The target is a cyanobacterial (Cyanophyceae) protein of the nuclear transport factor 2 family, possibly one domain of a longer chain.

Target sequence: MKSAEVVAITQPESEIERQEERRYQAMLDNDLVTLERLLGEELRYIHSNALIDSKASYIASLKAGAVQYQQIVRENVLTKVYSETAVVTGRILMTAIVRGEVRYIDNVFVNVWAKQKQGWQLIHYQPTPISR

Starting binder, a nanobody: EVQLVESGGGTVQPGGSLRLSCEVSGTTFTNYVLGWDRQAPGKQRELVATINSRGKTYYADSVKGRFAISRDKDKNTVYLEMNNLKPEDTAVYYCDVPVISRRTFTFEKSWGQGTQVTVSS

The predicted pose of the binder on its target:
Amino acid sequence: MKSAEVVAITQPESEIERQEERRYQAMLDNDLVTLERLLGEELRYIHSNALIDSKASYIASLKAGAVQYQQIVRENVLTKVYSETAVVTGRILMTAIVRGEVRYIDNVFVNVWAKQKQGWQLIHYQPTPISR
Amino acid sequence: EVQLVESGGGTVQPGGSLRLSCEVSGTTFTNYVLGWDRQAPGKQRELVATINSRGKTYYADSVKGRFAISRDKDKNTVYLEMNNLKPEDTAVYYCDVPVISRRTFTFEKSWGQGTQVTVSS
């Protein structure tokens, strides 16, 4: 019985944090297969300029090379899980190449994850740009 | 306190090749994006190529298929292999490292002094 009692207890917040890390790594790698798995069909991906991508349009833009992420660093990340919904907030710094120009992105953000039959998927990303 | 030293520039005829190197010191750069910019006389600086911390590369359309960026993590060095060079590639080439300061959580950009590439017949 000894090994069964050592089985790690996965906290819901830790699972979301792993999925967040997987999503950011997939963005950096342009790993569209992983993004297809992590992004929910009802995704609203809001950009700093308030344009909204769906899952399909967001993935299409990455496939076309319209956006290529270079670096992503986060701080003050807070994850809260409410049954089958998770809310992640924090501050994020990114560099990305957008149509040949490097963009320096400094936002506070909210991500909302929903637990689907196949696992947790992102259904909402919304930034608030930091102008100073 | 990041220091960048570019080398490998020179003069070549059209169709020639050069390999640029950039040694990065003053930081551990396994988690950084490394890139090459260039500036031709009278023109604005333009992005040429980058390699991110995961090894993913970007190339400007004007160099795609002719240039290759790579990194050697053990030597803290980034390379730019330039093949089939054209007169339009004549420029000073700069290595850069955008550094995120975790103390201030801000962007810091570092540039080297540049290395001249001249393509002329």

The site combines a helical patch of the target, around Gln25, Leu28 and Asp29, with strands that include Gln68 to Glu75, Arg91 to Ile97, and Tyr104. The nanobody's CDR2 spans the helix and the neighbouring strand, while CDR3 lies across the sheet. Residues are numbered sequentially along each chain, not by an antibody scheme.

All structures and binding changes here are computational predictions, and none has been checked by experiment. Each trial alters the nanobody and is compared with the baseline, the best design up to that point.

## Trial 1: K56R

Lys56 in CDR2 only grazes the target's Leu28, Asp29 and Asn30. With K56R, predicted affinity increases, and the variant becomes the baseline. Arg56 rests against the target's Asn30 and Gln68, probably because its longer reach and broad guanidinium group suit these polar side chains.

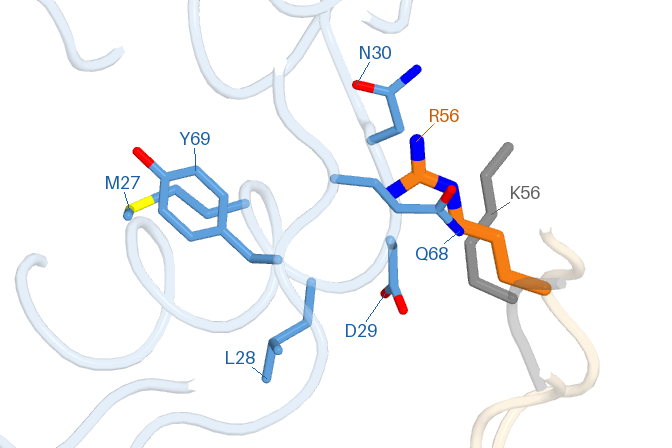
K56R near the target's Asp29, Asn30 and Gln68, with the old side chain in gray, the new one in orange and target residues in blue. Only one of the repeated predictions is pictured each time, with dashes for its possible hydrogen bonds; the description keeps to bonds found in a majority of the models.

## Trial 2: T57N/F107L

Thr57 in CDR2 hydrogen-bonds through its backbone to the target's Gln68. Phe107 in CDR3 covers the target's Leu93, Met94, Thr95, Tyr104 and Ile105. Together, T57N/F107L is predicted to be helpful, and both changes are carried forward.

Asn57 has no lasting target contact, and Leu107 keeps only Thr95 and Tyr104. Nearby, however, the nanobody's Ser53 gains hydrogen bonds to the target's Gln70 backbone and contact with Gln71. A better-seated CDR2 may outweigh the lost packing, but this trial cannot separate the changes.

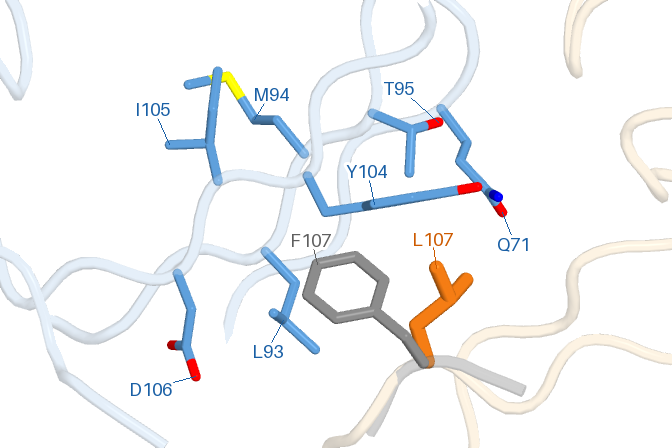
F107L beside the target's Leu93, Met94, Thr95, Tyr104 and Ile105.

## Trial 3: I100V

Ile100 in CDR3 sits against the target's Gln71, Val73 and Leu93. I100V is predicted to be harmful, so the baseline stands. Val100 reaches only Val73. Valine is just one methyl group smaller, but that group appears to be needed to span this largely hydrophobic patch.

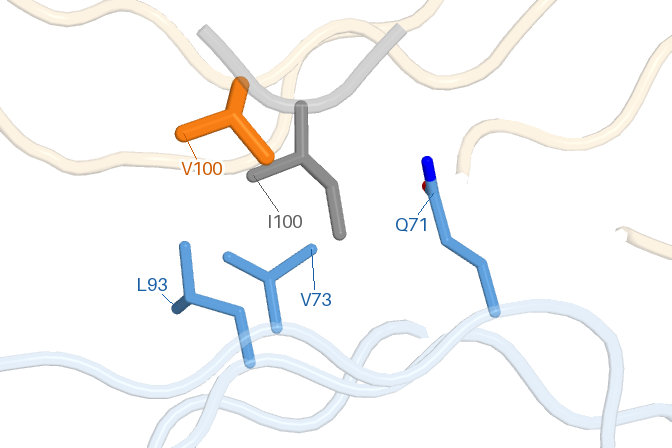
I100V with the target's Gln71, Val73 and Leu93.

## Trial 4: R102Y/F105V

In CDR3, Arg102 brushes the target's Val73, while Phe105 lies across Val73, Arg74, Glu75, Arg91, Ile92 and Leu93. Predicted affinity decreases with R102Y/F105V, and the pair is dropped. Tyr102 finds no stable partner, and Val105 retains only Glu75. Losing a ring that bridges adjacent strands is a plausible cause, though neither change is isolated.

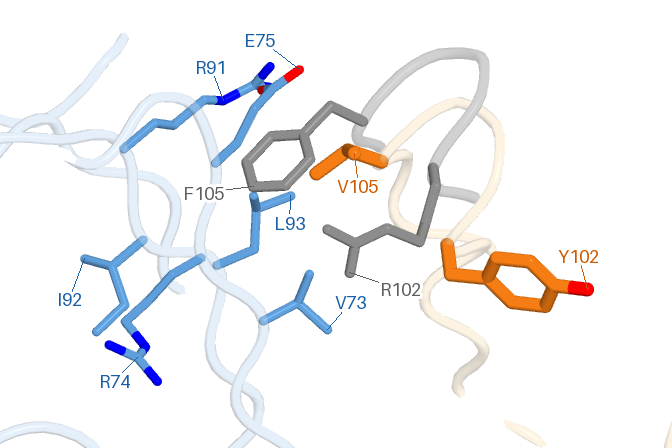
R102Y/F105V near the target's Val73, Glu75, Arg91 and Leu93.

## Trial 5: Y58H

Tyr58 in CDR2 leans on the target's Gln68 and Ile97. Y58H is predicted to be very harmful and is discarded. The variant has no reliable modelled pose, so its contacts cannot be read. Histidine's smaller, more polar ring may cover Ile97 poorly.

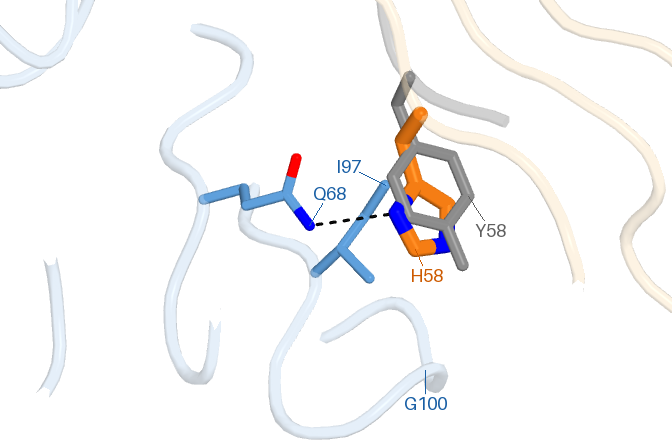
Y58H near the target's Gln68, Ile97 and Gly100.

## Trial 6: V33T

Val33 in CDR1 packs against the target's Gln70 and Gln71. With V33T, predicted affinity decreases sharply, and valine stays. Thr33 still touches Gln70 and adds a hydrogen bond to its backbone, but both it and the nanobody's Ser53 lose Gln71. The two side chains have nearly the same shape, so the result suggests a preference for nonpolar packing: a new hydrogen bond need not repay the cost of burying a hydroxyl.

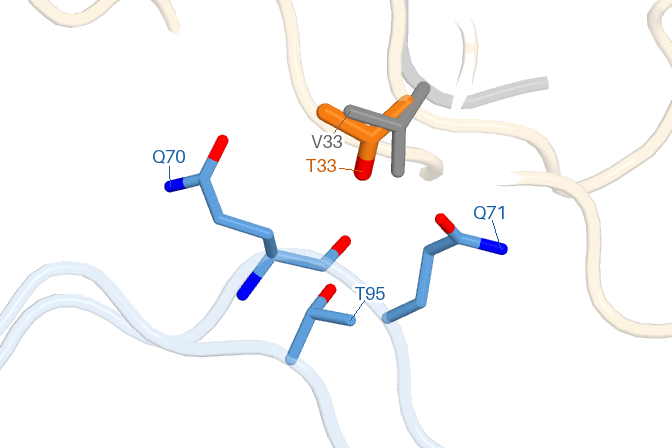
V33T beside the target's Gln70, Gln71 and Thr95.

## Trial 7: V33L/N52W

Val33 contacts the target's Gln70 and Gln71. Asn52 in CDR2 also touches Gln70 and hydrogen-bonds to the target backbone at Leu28 and Tyr69. V33L/N52W is predicted to be very harmful, and neither change is kept. The variant cannot be placed on the target with confidence. Both replacements are larger and may crowd Gln70, and tryptophan cannot reproduce asparagine's amide bonding.

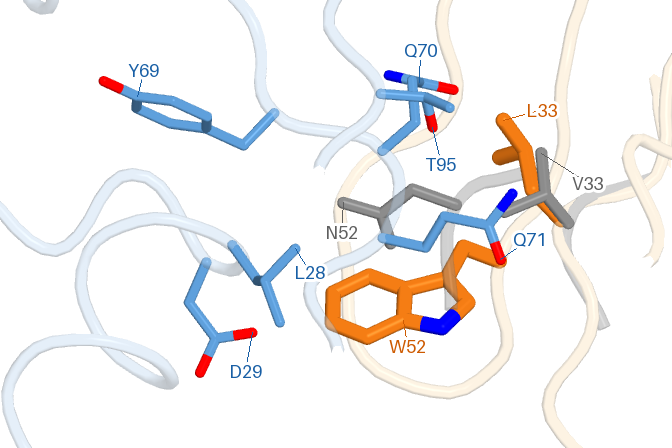
V33L/N52W laid onto the earlier design's pose, near the target's Leu28, Tyr69, Gln70 and Gln71.

## Trial 8: Y58N

The baseline's Tyr58 rests on the target's Gln68 and Ile97. Y58N brings a large decrease in predicted affinity and is set aside. No dependable pose emerges. As with histidine, a smaller polar side chain probably offers Ile97 too little hydrophobic surface.

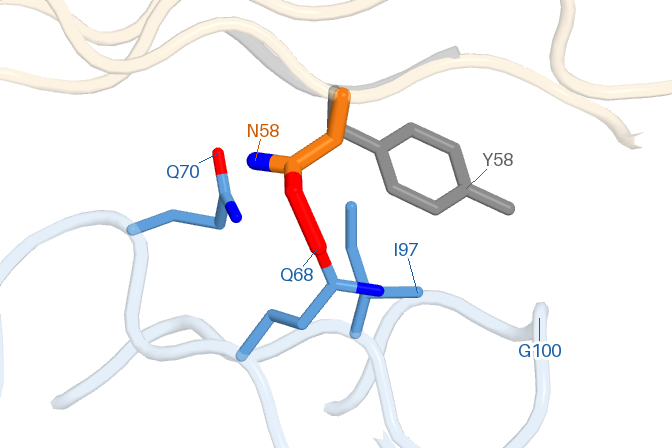
Y58N with the target's Gln68, Gln70 and Ile97.

## Trial 9: F105D

Phe105 spans the target's strands at Val73 to Glu75 and Arg91 to Leu93. F105D is predicted to be harmful, leaving the baseline unchanged. Asp105 forms salt bridges with the target's Arg91 and Arg132, and its backbone hydrogen-bonds to Arg91. However, the ring's packing is gone, and the nanobody's Ile100 loses the target's Gln71. Charge pairs at a surface compete with water, which may be why they fail to replace broad aromatic contact.

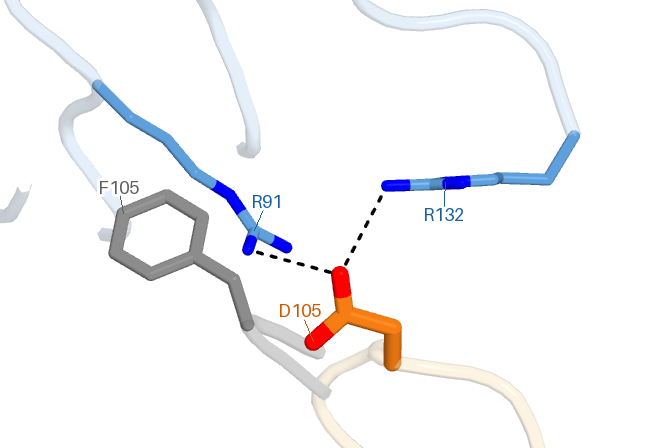
F105D with the target's Arg91 and Arg132, the old binder laid onto the new pose.

## Trial 10: S53R/R56K

Ser53 hydrogen-bonds to the target's Gln70 backbone and touches Gln71. In this baseline, Arg56 contacts the target's Asp29 and Asn30 and hydrogen-bonds to Gln68. Predicted affinity decreases steeply with S53R/R56K, so the pair is rejected. The pose is too uncertain to interpret. Arginine may be too bulky where serine approaches the strand, and lysine undoes the change from trial 1; either could contribute.

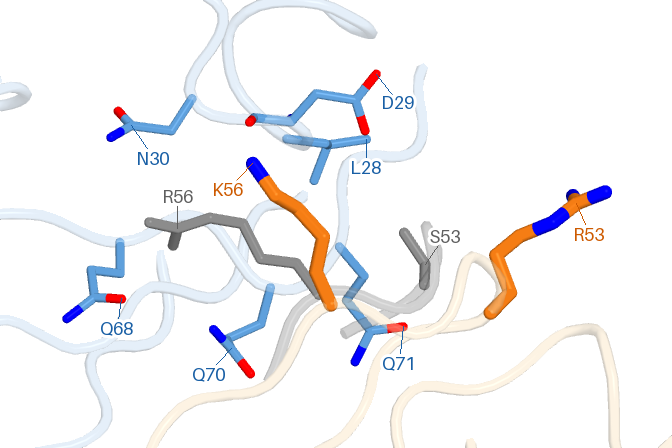
S53R/R56K laid onto the earlier design's pose, near the target's Asp29, Asn30, Gln68 and Gln70.

## Trial 11: R54P/Y58K

Arg54 in CDR2 lies along the target's Gln25, Leu28 and Asp29, forming a salt bridge with the last. Tyr58 meets the target's Gln68 and Ile97. R54P/Y58K is predicted to be very harmful and is not retained. Modelling yields no trustworthy pose. Proline removes a charge and constrains the loop, while lysine replaces an aromatic ring, and their effects cannot be told apart.

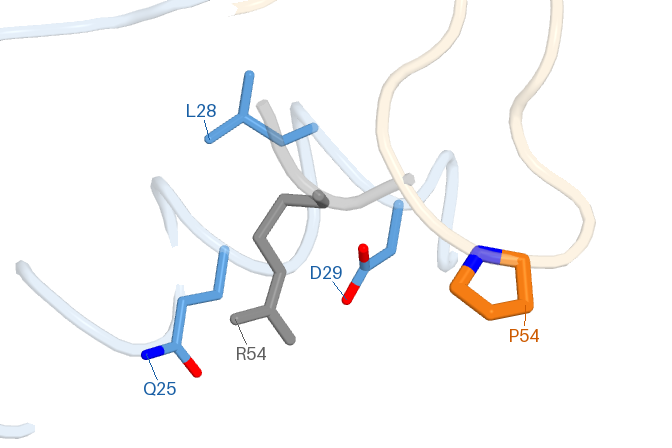
R54P laid onto the earlier design's pose, beside the target's Gln25, Leu28 and Asp29.

## Trial 12: R54N

Arg54 pairs with the target's Asp29 and packs along Gln25 and Leu28. R54N alone causes a large decrease in predicted affinity, and arginine stays. The binding geometry is again uncertain. Asparagine is short and neutral, so it probably supplies neither the salt bridge nor the packing against the helix.

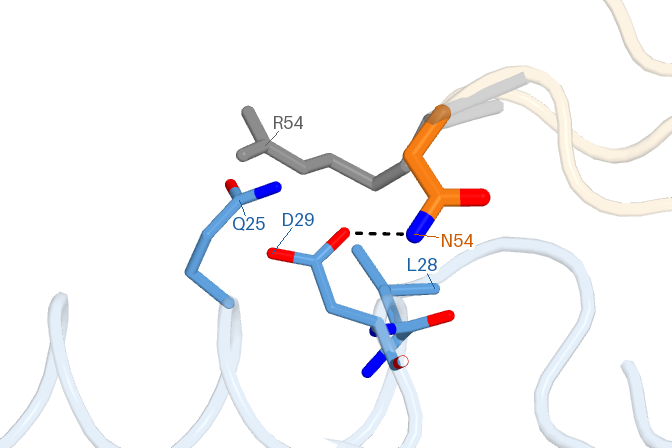
R54N near the target's Gln25, Leu28 and Asp29.

## Trial 13: R56K/N57T

Arg56 engages the target's Asp29, Asn30 and Gln68, whereas Asn57 has no persistent partner. R56K/N57T, which restores both starting residues, is predicted to be very harmful, and the baseline holds.

Lys56 touches Asp29 and hydrogen-bonds to its backbone but loses Asn30 and Gln68. Thr57 only skims Gln68, and the nanobody's Ser53 loses the target's Gln71. This variant is simply the starting design plus F107L, which suggests that the earlier gains came from CDR2.

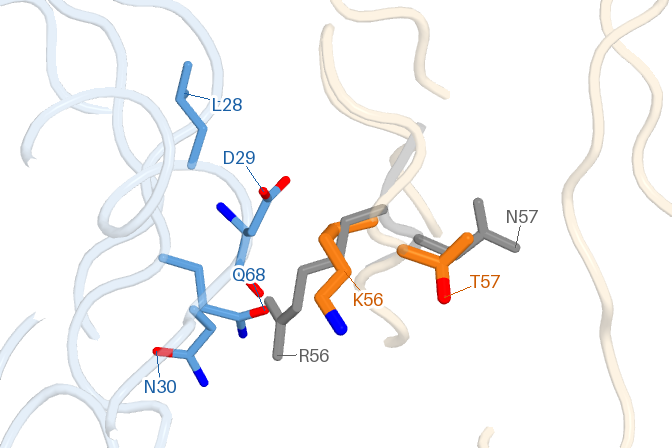
R56K/N57T with the target's Leu28, Asp29, Asn30 and Gln68.

## Trial 14: L107F

Leu107 touches the target's Thr95 and Tyr104. With L107F, predicted affinity increases, giving a new baseline. The restored ring also reaches Leu93, Met94 and Ile105. The nanobody's Pro98 regains the target's Tyr104, and Ile100 adds contact with Met94 and a backbone hydrogen bond to Gln71.

Phenylalanine seems to fill this stretch of sheet better and steady CDR3. The design now differs from that of trial 1 only by T57N, so that change accounts for the predicted gain in trial 2, where it carried a harmful partner along.

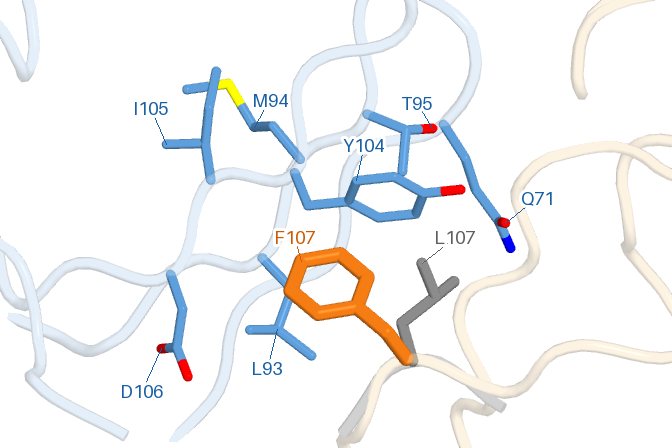
L107F beside the target's Leu93, Met94, Thr95, Tyr104 and Ile105.

## Trial 15: S53D/K109R

Ser53 bonds to the target's Gln70 backbone and contacts Gln71, while Lys109 in CDR3 rests on the target's Tyr104. S53D/K109R is predicted to be harmful, and both changes are dropped.

Arg109 hydrogen-bonds to Tyr104, but Asp53 makes no steady contact. The nanobody's Thr50 and Asn52 also lose their hydrogen bonds to the target, although Arg56 gains one to the target's Leu28 backbone. Aspartate cannot donate a side-chain hydrogen bond as serine does and may unsettle CDR2, but it is not tested alone.

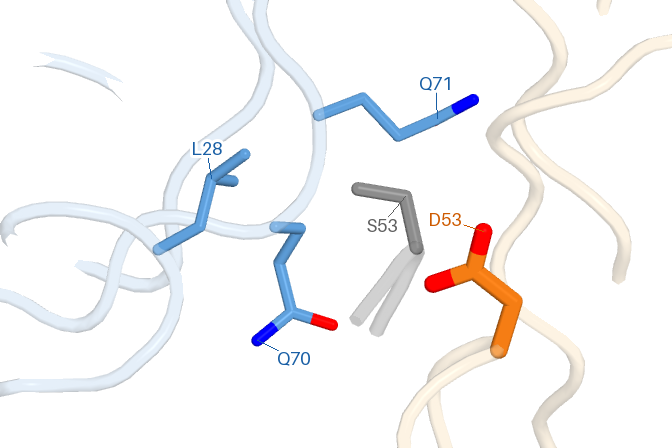
S53D near the target's Leu28, Gln70 and Gln71.

## Trial 16: Y58S

Tyr58 contacts the target's Gln68 and Ile97. For Y58S, predicted affinity decreases greatly, and tyrosine remains. No convincing pose is found. Serine offers a hydroxyl without the ring, so this result joins those for histidine and asparagine in pointing to a need for a large aromatic surface.

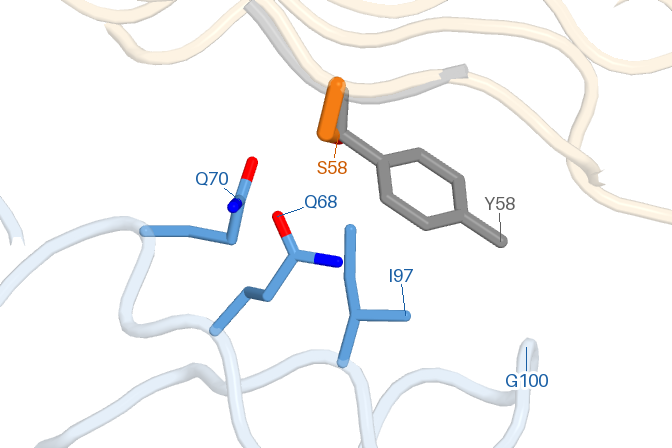
Y58S laid onto the earlier design's pose, near the target's Gln68, Gln70 and Ile97.

## Trial 17: P98R

Pro98 in CDR3 touches only the target's Tyr104. P98R is predicted to be helpful and becomes the baseline. Arg98 keeps Tyr104, adds Val102, hydrogen-bonds to Gln70 and Thr95, and bonds through its backbone to Gln71. In CDR2, Asn52 trades its earlier contacts for a hydrogen bond to the target's Gln70 backbone, while Arg56 gains Gln68 and a bond to the Leu28 backbone.

Arginine probably suits this spot because its long stem packs while its tip reaches polar groups. Replacing proline also provides a backbone NH that can donate a hydrogen bond.

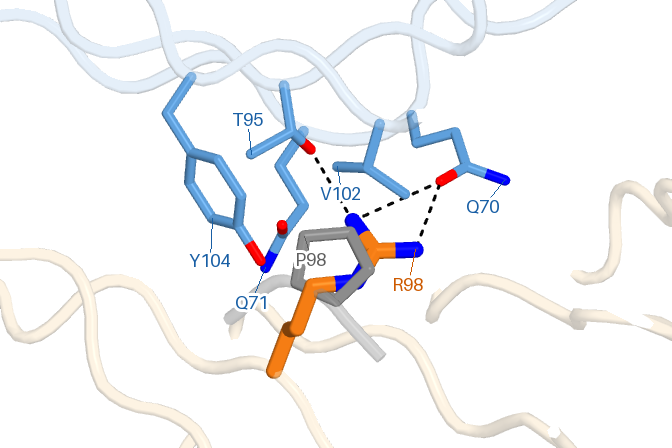
P98R with the target's Gln70, Gln71, Thr95, Val102 and Tyr104.

## The resulting design

The best design overall is that of trial 17, carrying K56R/T57N/P98R. Its predicted affinity is far higher than that of the starting nanobody, and its interface is modelled with confidence.

Final sequence: EVQLVESGGGTVQPGGSLRLSCEVSGTTFTNYVLGWDRQAPGKQRELVATINSRGRNYYADSVKGRFAISRDKDKNTVYLEMNNLKPEDTAVYYCDVRVISRRTFTFEKSWGQGTQVTVSS

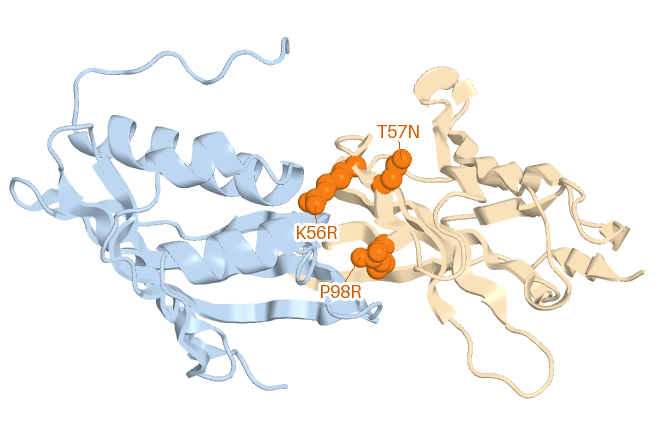
The whole final complex, with the target in pale blue, the binder in pale orange and side chains that differ from the start as orange spheres.

## What this target wants

On the target's sheet, the predictions favor broad hydrophobic coverage: the binder's Phe105 and Phe107 on either side of the target's Leu93, Ile100 against Val73 and Leu93, and Tyr58 against Ile97. Beside the target's Gln70 and Gln71, they favor the binder's compact, nonpolar Val33.

At polar parts of the site, they favor arginines. The binder's Arg54 pairs with the target's Asp29, Arg56 reaches Asn30 and Gln68, and Arg98 links Gln70 with Thr95. Asparagine is preferred to threonine at binder position 57, although contacts do not explain why: its backbone bond to the target's Gln68 in the final model is one that threonine also made. The binder's Asn52 and Ser53 are reasonable to keep, though they are only replaced in paired changes.

The predictions argue against shrinking the hydrophobic side chains, crowding the target's Gln70, or removing the arginine that faces its Asp29. They also disfavor giving up established packing for a new hydrogen bond or salt bridge.